# Mutating a nanobody against a Vulcanisaeta SpoVT-AbrB domain-containing protein

Target sequence: MTFTEEIKVGRKGLPVNELPYTIKVYINNQVLVPANLVRSLGLDKVKYVSVIMEYNGYKIEVDNVKLLRTRHTASRQFTIPKEIREKYGIRPFDNVTIHMIIPRQAPPPLKN

Starting nanobody, numbered sequentially: EVQLVESGGGLVQAGGSLRLSCVASGISVSNRLFAWYRQPPGNERDWVATIYKKIAQYADSVKGRFTVSRDNAKNTLYLQMNSLEPEDTATYYCWDVNDNIWGQGTLVTVSS

Predicted complex (target, then binder):
């Protein structure tokens, strides 16, 4: 079948285990993927994702970002790219809603 | 050795249905993260659907028409494709996200 039930807005560290969820952007422009959701979606070994995010009525595809580990939990986080933040006016502490987290292969290496 | 073999592709008229199979060997399909991707002619692979345990996610372009499922007894994943459109023409791949193993693909051609 398709989607699970609607997800309640989670507080930092509370068990959010379903999509969609709404969360505040961190001061460093990162978005938490809570540990329970990482487990529920099977993302514990996933390194890259695309994210379907909603902000101020816009549906935004955040393409091919790294899922970063946190030091002391099973949670993950990703950085909202600068181009997207500038285009939509996304700032730290704004609410974003995460609708989908799509596993991706690592992008081909670019000449650094 | 983990292998994935897709089958069930073919030529179908618009409005038709097909069911794709992805038979896994060397691993159980239960409790692993799998995805279906498709590659239209001359284009990059596009995400179609993800399944982990009982949770599935779908690209907007296929939502309501495609359904992923799993048969643990046959160690097989399925993609049921209904109401096919010419834009669904592509080679369809299943992907074991955890081990980063792709099948060889099965071609679906939807004629108008």
């Amino acid at each position: 079948m398709t989607f699970t039930e609607e997800i309640k807005v989670g507080r930092k560290g509370l068990p959010v285990n379903e999509l969609p969820y709404t969360i505040k952007v961190y001061i460093n422009n990162q978005v938490l993927v809570p540990a329970n959701l990482v487990r529920s979606l099977g993302l514990d070994k996933v390194k890259y994702v695309s994210v379907i995010m909603e902000y101020n009525g816009y549906k935004i595809e955040v393409d091919n970002v790294k899922l970063l580990r946190t030091r002391h939990t099973a949670s993950r986080q990703f950085t909202i790219p600068k181009e997207i933040r500038e285009k939509y006016g996304i700032r730290p502490f704004d609410n974003v809603t995460i609708h989908m987290i799509i596993p991706r292969q690592a992008p081909p290496p670019l000449k650094n | 050795e983990v292998q994935l073999v897709e089958s069930g592709g073919g030529l179908v008229q618009a409005g038709g249905s097909l069911r794709l199979s992805c038979v896994a060997s060397g691993i159980s399909v239960s409790n692993r993260l799998f995805a279906w991707y498709r590659q239209p002619p001359g284009n990059e692979r596009d995400w179609v659907a993800t399944i982990y345990k009982k949770i599935a996610q779908y690209a907007d372009s296929v939502k309501g028409r495609f359904t992923v499922s799993r048969d643990n007894a046959k160690n097989t994943l399925y993609l049921q494709m209904n109401s096919l459109e010419p834009e669904d023409t592509a080679t369809y791949y299943c992907w074991d996200v955890n081990d980063n193993i792709w099948g060889q693909g099965t071609l679906v051609t939807v004629s108008s």

All structures and binding effects here come from computation, not measurement.

## Round 1: tyrosine 52 to leucine, tyrosine 58 to histidine

In the starting nanobody, our first reference, CDR2's Tyr52 rests against target Ser40, Leu41 and Gly42, while its Tyr58 grazes target Met100. Is binding increased, decreased or unchanged by these mutations?

Prediction: Greatly decreased. The binder shifts, and its Leu52 touches only target Leu41; His58 still grazes the target. Either mutation could be responsible.

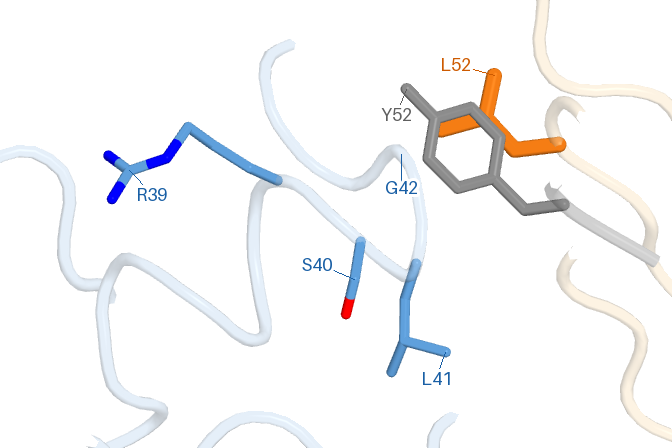
Tyrosine 52 (gray) to leucine (orange), with target Arg39 to Gly42 (blue). Dashes in these pictures mark polar contacts in a single prediction; the description keeps to bonds found in a majority of the models.

## Round 2: leucine 33 to histidine, threonine 50 to serine

Binder Leu33 (CDR1) and Thr50 (CDR2) both lean on target Pro103. Does this pair damage binding?

Prediction: It does, severely. In a shifted pose, binder His33 hydrogen-bonds to target Leu41's backbone, and binder Ser50 meets target Met100. More polar side chains may suit the proline's surroundings poorly.

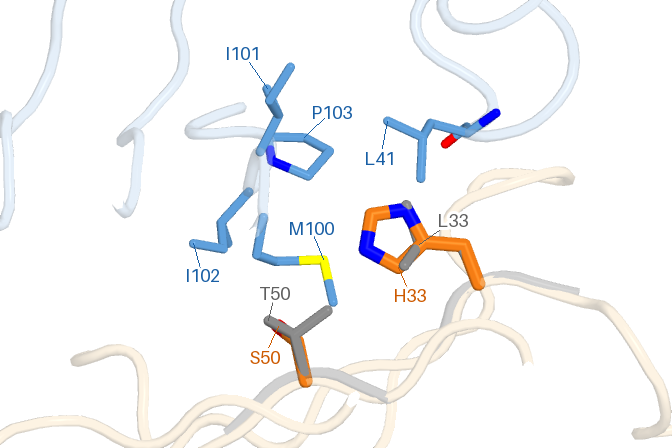
Leucine 33 to histidine and threonine 50 to serine, with target Leu41, Met100 and Pro103.

## Round 3: lysine 54 to isoleucine

Lys54, in CDR2, has no lasting target contact. Might this variant bind more poorly?

Prediction: Yes, far poorer binding is expected. No reliable binding position emerges, which the contacts do not explain.

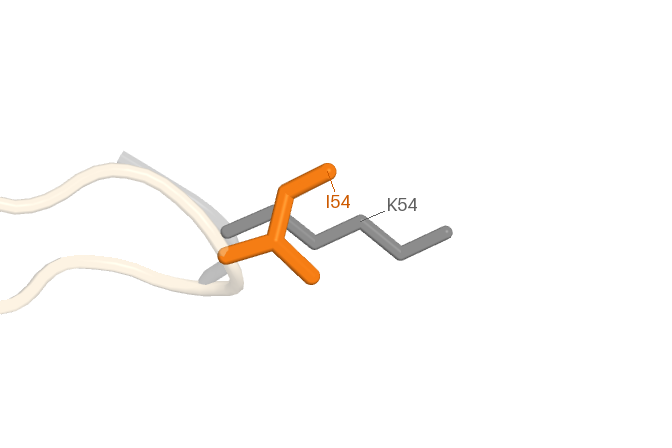
Lysine 54 to isoleucine, overlaid on the reference pose.

## Round 4: lysine 53 to isoleucine, asparagine 100 to aspartate

Binder Lys53 (CDR2) lacks a steady partner, while Asn100 (CDR3) hydrogen-bonds to target Gln105. Does binding rise, fall or hold?

Prediction: It holds about level, and the reference stays. Binder Ile53 finds no partner, and Asp100 keeps the bond, probably because aspartate also offers an accepting oxygen.

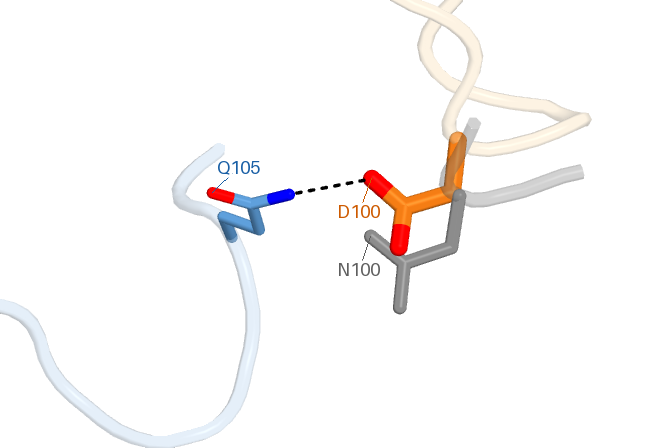
Asparagine 100 to aspartate, with target Gln105.

## Round 5: isoleucine 55 to phenylalanine, tyrosine 58 to leucine

CDR2's Ile55 sits against target Ser40, and its Tyr58 brushes target Met100. Do these mutations harm binding?

Prediction: They do, badly. The binder has no dependable placement. A rigid ring may crowd target Ser40, though losing the tyrosine could matter too.

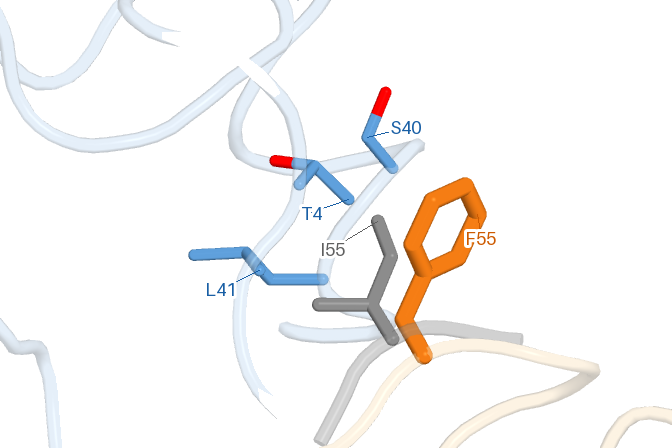
Isoleucine 55 to phenylalanine on the reference pose, with target Thr4, Ser40 and Leu41.

## Round 6: leucine 33 to aspartate

Binder Leu33 lies against target Pro103. Should we expect weaker binding?

Prediction: Yes, much weaker. The binder docks differently, its Asp33 without steady contact. Burying a charge beside the nonpolar proline is probably costly.

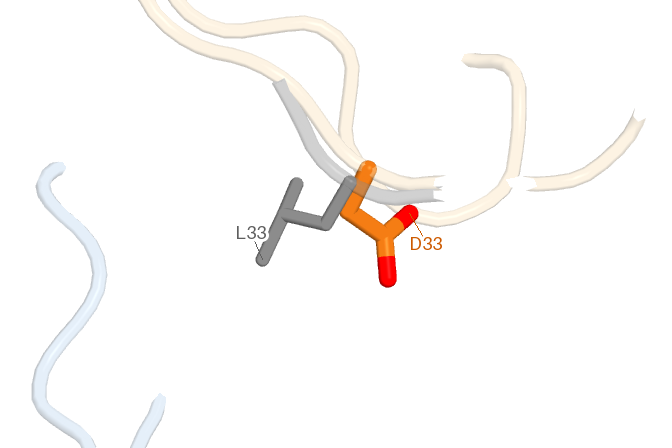
Leucine 33 to aspartate, with the reference overlaid on the new pose.

## Round 7: arginine 32 to lysine, lysine 54 to isoleucine, asparagine 100 to aspartate

Binder Arg32 (CDR1) and Lys54 have no regular partners; binder Asn100 bonds to target Gln105. Is binding increased, decreased or unchanged?

Prediction: Sharply decreased, with no trustworthy pose. Binder Ile54 is the likeliest cause, having done the same alone in round 3.

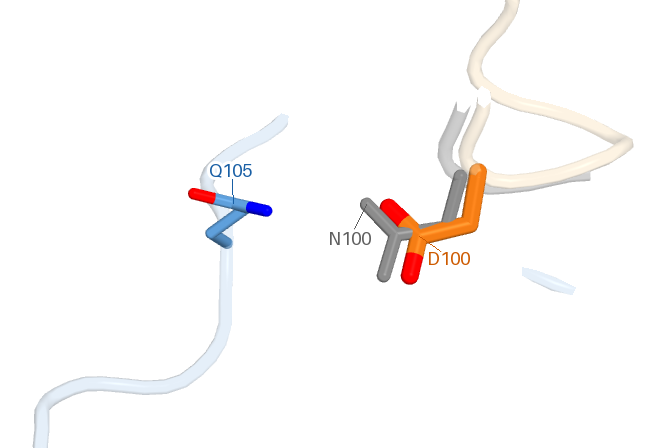
Asparagine 100 to aspartate on the reference pose, with target Gln105.

## Round 8: leucine 33 to methionine, isoleucine 55 to phenylalanine, tyrosine 58 to arginine

These binder positions respectively touch target Pro103, Ser40 and, faintly, Met100. Does the trio damage binding?

Prediction: It does; binding suffers heavily, and the binder's position is uncertain. As in round 5, it gains Phe55 and loses Tyr58, but neither mutation is tested alone.

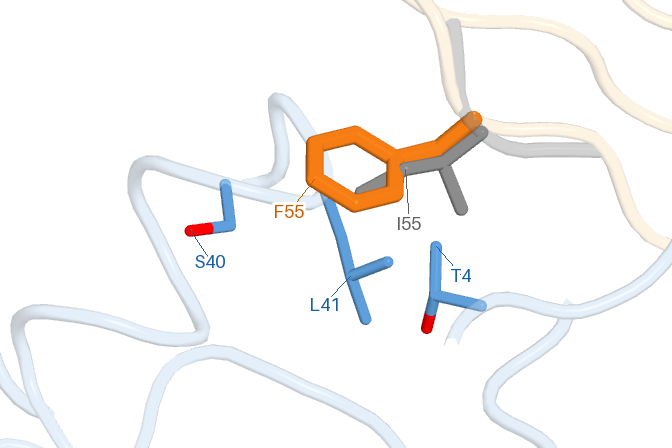
Isoleucine 55 to phenylalanine on the reference pose, with target Ser40 and Leu41.

## Round 9: lysine 53 to isoleucine, alanine 56 to threonine, asparagine 100 to aspartate

CDR2's Lys53 and Ala56 make no consistent contact; binder Asn100 bonds to target Gln105. Might this variant bind more poorly?

Prediction: No; it should bind better, and it becomes the reference. Binder Asp100 both bonds to and presses against target Gln105. Only binder Thr56 distinguishes this from round 4. Like Ile53, it has no steady target contact, so it may help by shaping CDR2.

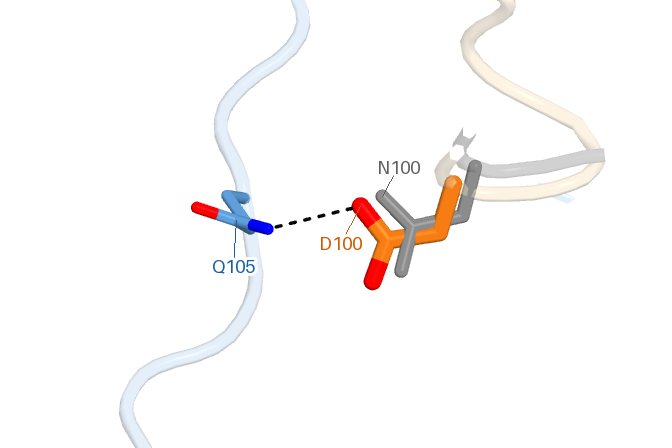
Asparagine 100 to aspartate, beside target Gln105.

## Round 10: arginine 32 to lysine, leucine 33 to alanine

Binder Arg32 lacks a target partner, while its neighbour Leu33 rests on target Pro103. Does binding rise, fall or hold?

Prediction: It rises, and both mutations join the reference. Binder Lys32 stays unengaged, while Ala33 skims target Leu41, Gly42 and Leu43.

Binder Tyr52 trades target Ser40 and Gly42 for Leu43, and takes over binder Gln57's hydrogen bond to target Ile101's backbone. Binder Ile53 reaches target Leu41. The smaller alanine may permit this rearrangement, although its effect is not isolated.

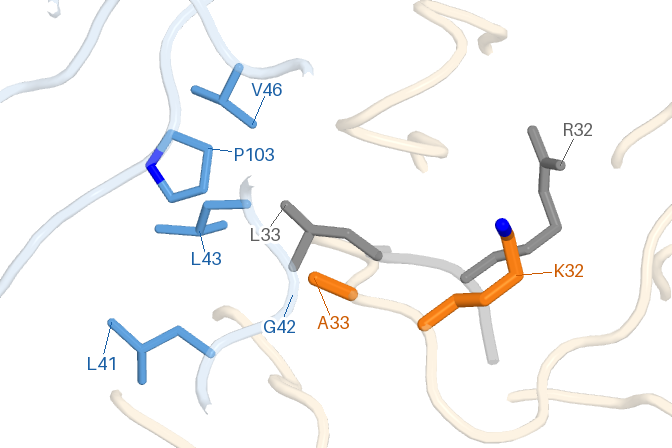
Leucine 33 to alanine and arginine 32 to lysine, with target Leu41, Gly42, Leu43 and Pro103.

## Round 11: tyrosine 58 to alanine, tryptophan 95 to arginine

Binder Tyr58 grazes target Met100, and CDR3's Trp95 spans target Pro103, Arg104 and Gln105. Does this pair impair binding?

Prediction: It does, greatly. No convincing complex emerges. Flexible, charged arginine probably cannot replace the broad ring, though every variant lacking binder Tyr58 has also fared poorly.

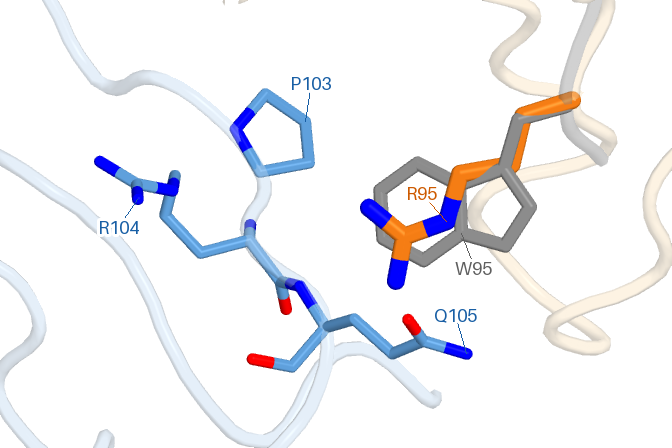
Tryptophan 95 to arginine on the reference pose, with target Pro103, Arg104 and Gln105.

## Round 12: asparagine 98 to leucine

CDR3's Asn98 hydrogen-bonds to the target backbone at Gly42, Asp44 and Lys45, and touches target Leu43 and Lys45. Is poorer binding likely?

Prediction: Yes, far poorer, with no reliable pose. Leucine is similar in size, but its side chain cannot hydrogen-bond, probably leaving this target loop unanchored.

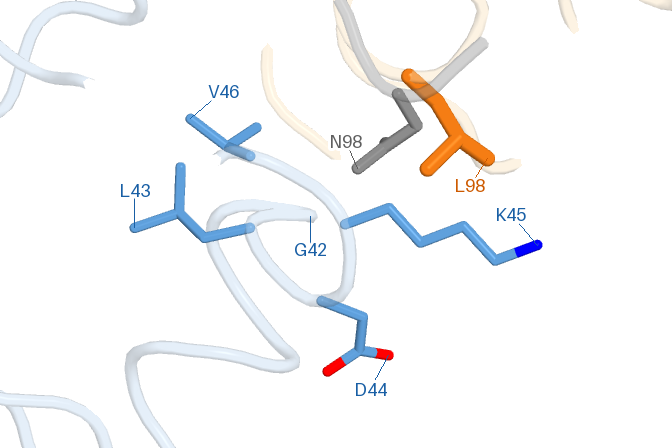
Asparagine 98 to leucine, with target Gly42 to Val46.

## Round 13: tyrosine 52 to glycine

Binder Tyr52 contacts target Leu41 and Leu43 and bonds to target Ile101's backbone. Is binding increased, decreased or unchanged?

Prediction: Increased, giving a new reference. Binder Gly52 only brushes target Ser40 and Leu41, but binder Ile53 and Lys54 gain backbone-to-backbone hydrogen bonds with Ser40, and binder Ala33 settles on target Gly42.

Binder Ile53 leaves target Leu41, and binder Gln57 loses a bond to target His99's backbone. Glycine's smallness and flexibility may more than compensate by letting the two backbones meet.

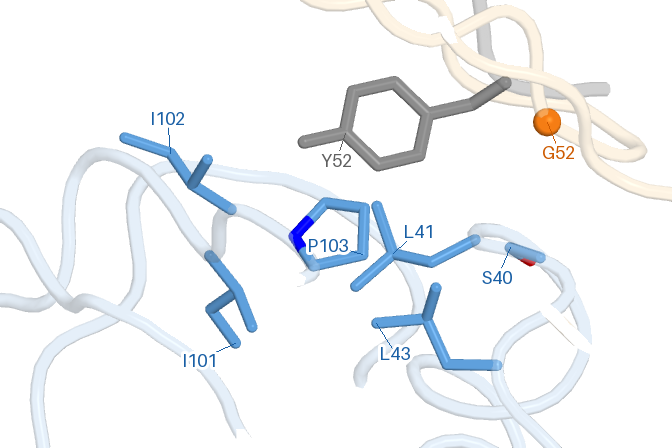
Tyrosine 52 to glycine, with target Ser40, Leu41, Leu43 and Ile101.

## Round 14: glycine 52 to threonine, lysine 54 to serine

Binder Gly52 skims target Ser40 and Leu41; binder Lys54 rests on Ser40, their backbones bonded. Do these mutations damage binding?

Prediction: They do, severely. Binder Thr52 bonds to target Ser40's backbone and contacts Leu41, but binder Ser54 merely grazes Ser40. Binder Ile53 loses its bond to that serine and its packing there and on target Gly42. Either mutation might disturb the backbone pairing.

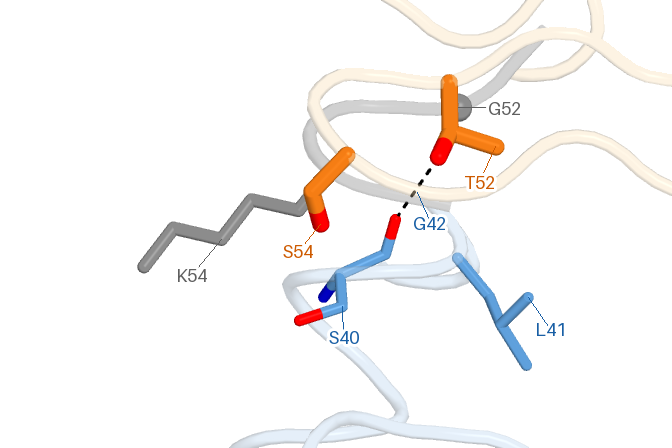
Glycine 52 to threonine and lysine 54 to serine, with target Ser40, Leu41 and Gly42.

## Round 15: glycine 52 to asparagine, lysine 54 to arginine, aspartate 100 to asparagine

Binder Gly52 lightly touches target Ser40 and Leu41, while binder Lys54 and Asp100 bond to target Ser40 and Gln105 respectively. Might binding weaken?

Prediction: Yes, greatly. Binder Asn52 makes the contacts threonine did, and Ile53 again loses its packing. Binder Arg54 only grazes target Asn17 and Ser40, binder Asn100 scarcely reaches target Gln105, and binder Tyr37 loses a bond to target Arg104. A side chain at binder position 52 may wedge CDR2 away, though the other mutations could contribute.

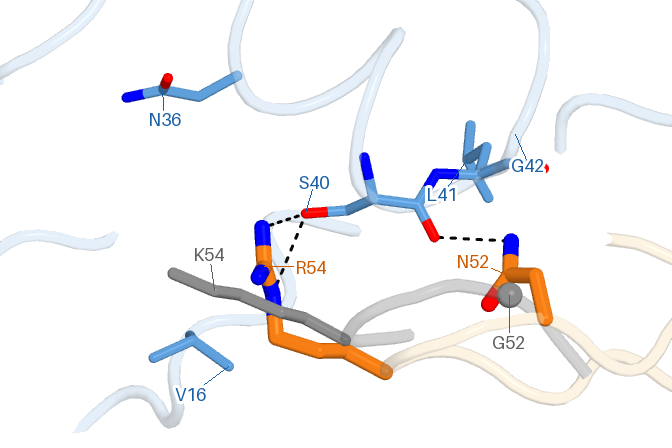
Glycine 52 to asparagine and lysine 54 to arginine, with target Ser40, Leu41 and Gly42.

## Round 16: aspartate 100 to glutamate

Binder Asp100 hydrogen-bonds to target Gln105. Is binding increased, decreased or unchanged?

Prediction: Essentially unchanged, so the reference stays. The binder's longer Glu100 bonds to target Ala106's backbone instead, apparently an even trade.

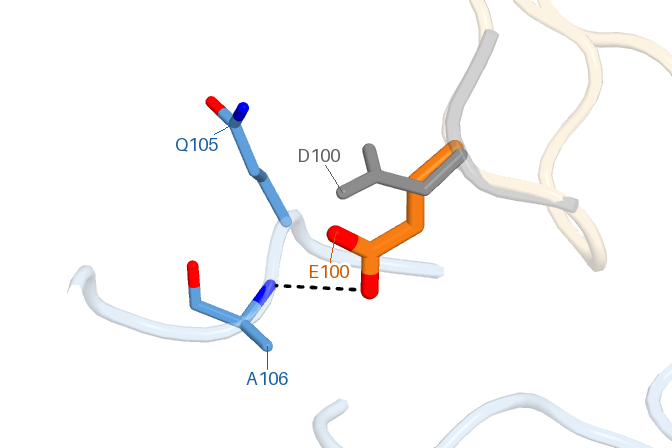
Aspartate 100 to glutamate, with target Gln105 and Ala106.

## What this target wants

The best design comes from round 13 and carries Lys32, Ala33, Gly52, Ile53, Thr56 and Asp100. It is predicted to bind far better than the start, through a confidently modelled interface.

Final sequence: EVQLVESGGGLVQAGGSLRLSCVASGISVSNKAFAWYRQPPGNERDWVATIGIKITQYADSVKGRFTVSRDNAKNTLYLQMNSLEPEDTATYYCWDVNDDIWGQGTLVTVSS

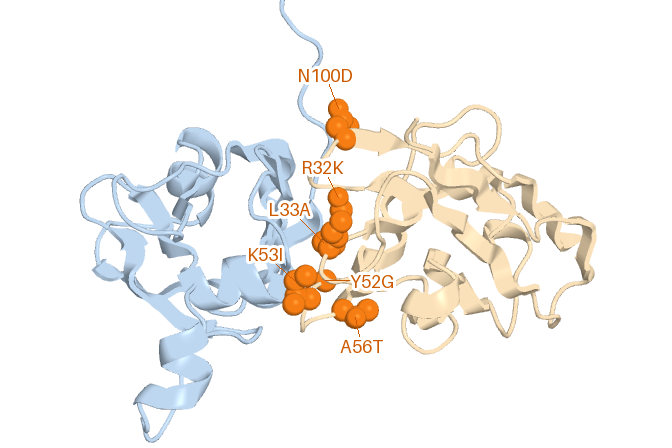
The final complex, with the target pale blue, the binder pale orange and mutated side chains as orange spheres.

Around target Ser40 to Gly42, the predictions favor a close backbone fit. Glycine at binder position 52, perhaps helped by alanine at 33, appears to let binder Ile53, Lys54 and Ile55 pair with Ser40's backbone. The adjoining target loop favors a hydrogen-bonding side chain, binder Asn98, while binder Asp99 and Asp60 form salt bridges with target Lys45 and Lys59 respectively.

Along target Met100 to Gln105, the favored design packs with aromatic Trp47, Trp95 and Trp102 and compact Thr50 and Val97. Its Tyr37, Gln57 and Asp100 supply hydrogen bonds, with glutamate serving about as well at 100. Its Thr56 seems to help indirectly.

The predictions argue against aspartate at binder position 33, isoleucine at 54 and leucine at 98. Replacing binder Gly52 with threonine or asparagine, or changing Thr50, Ile55, Tyr58 or Trp95, also looks risky, though that evidence comes only from combined mutations.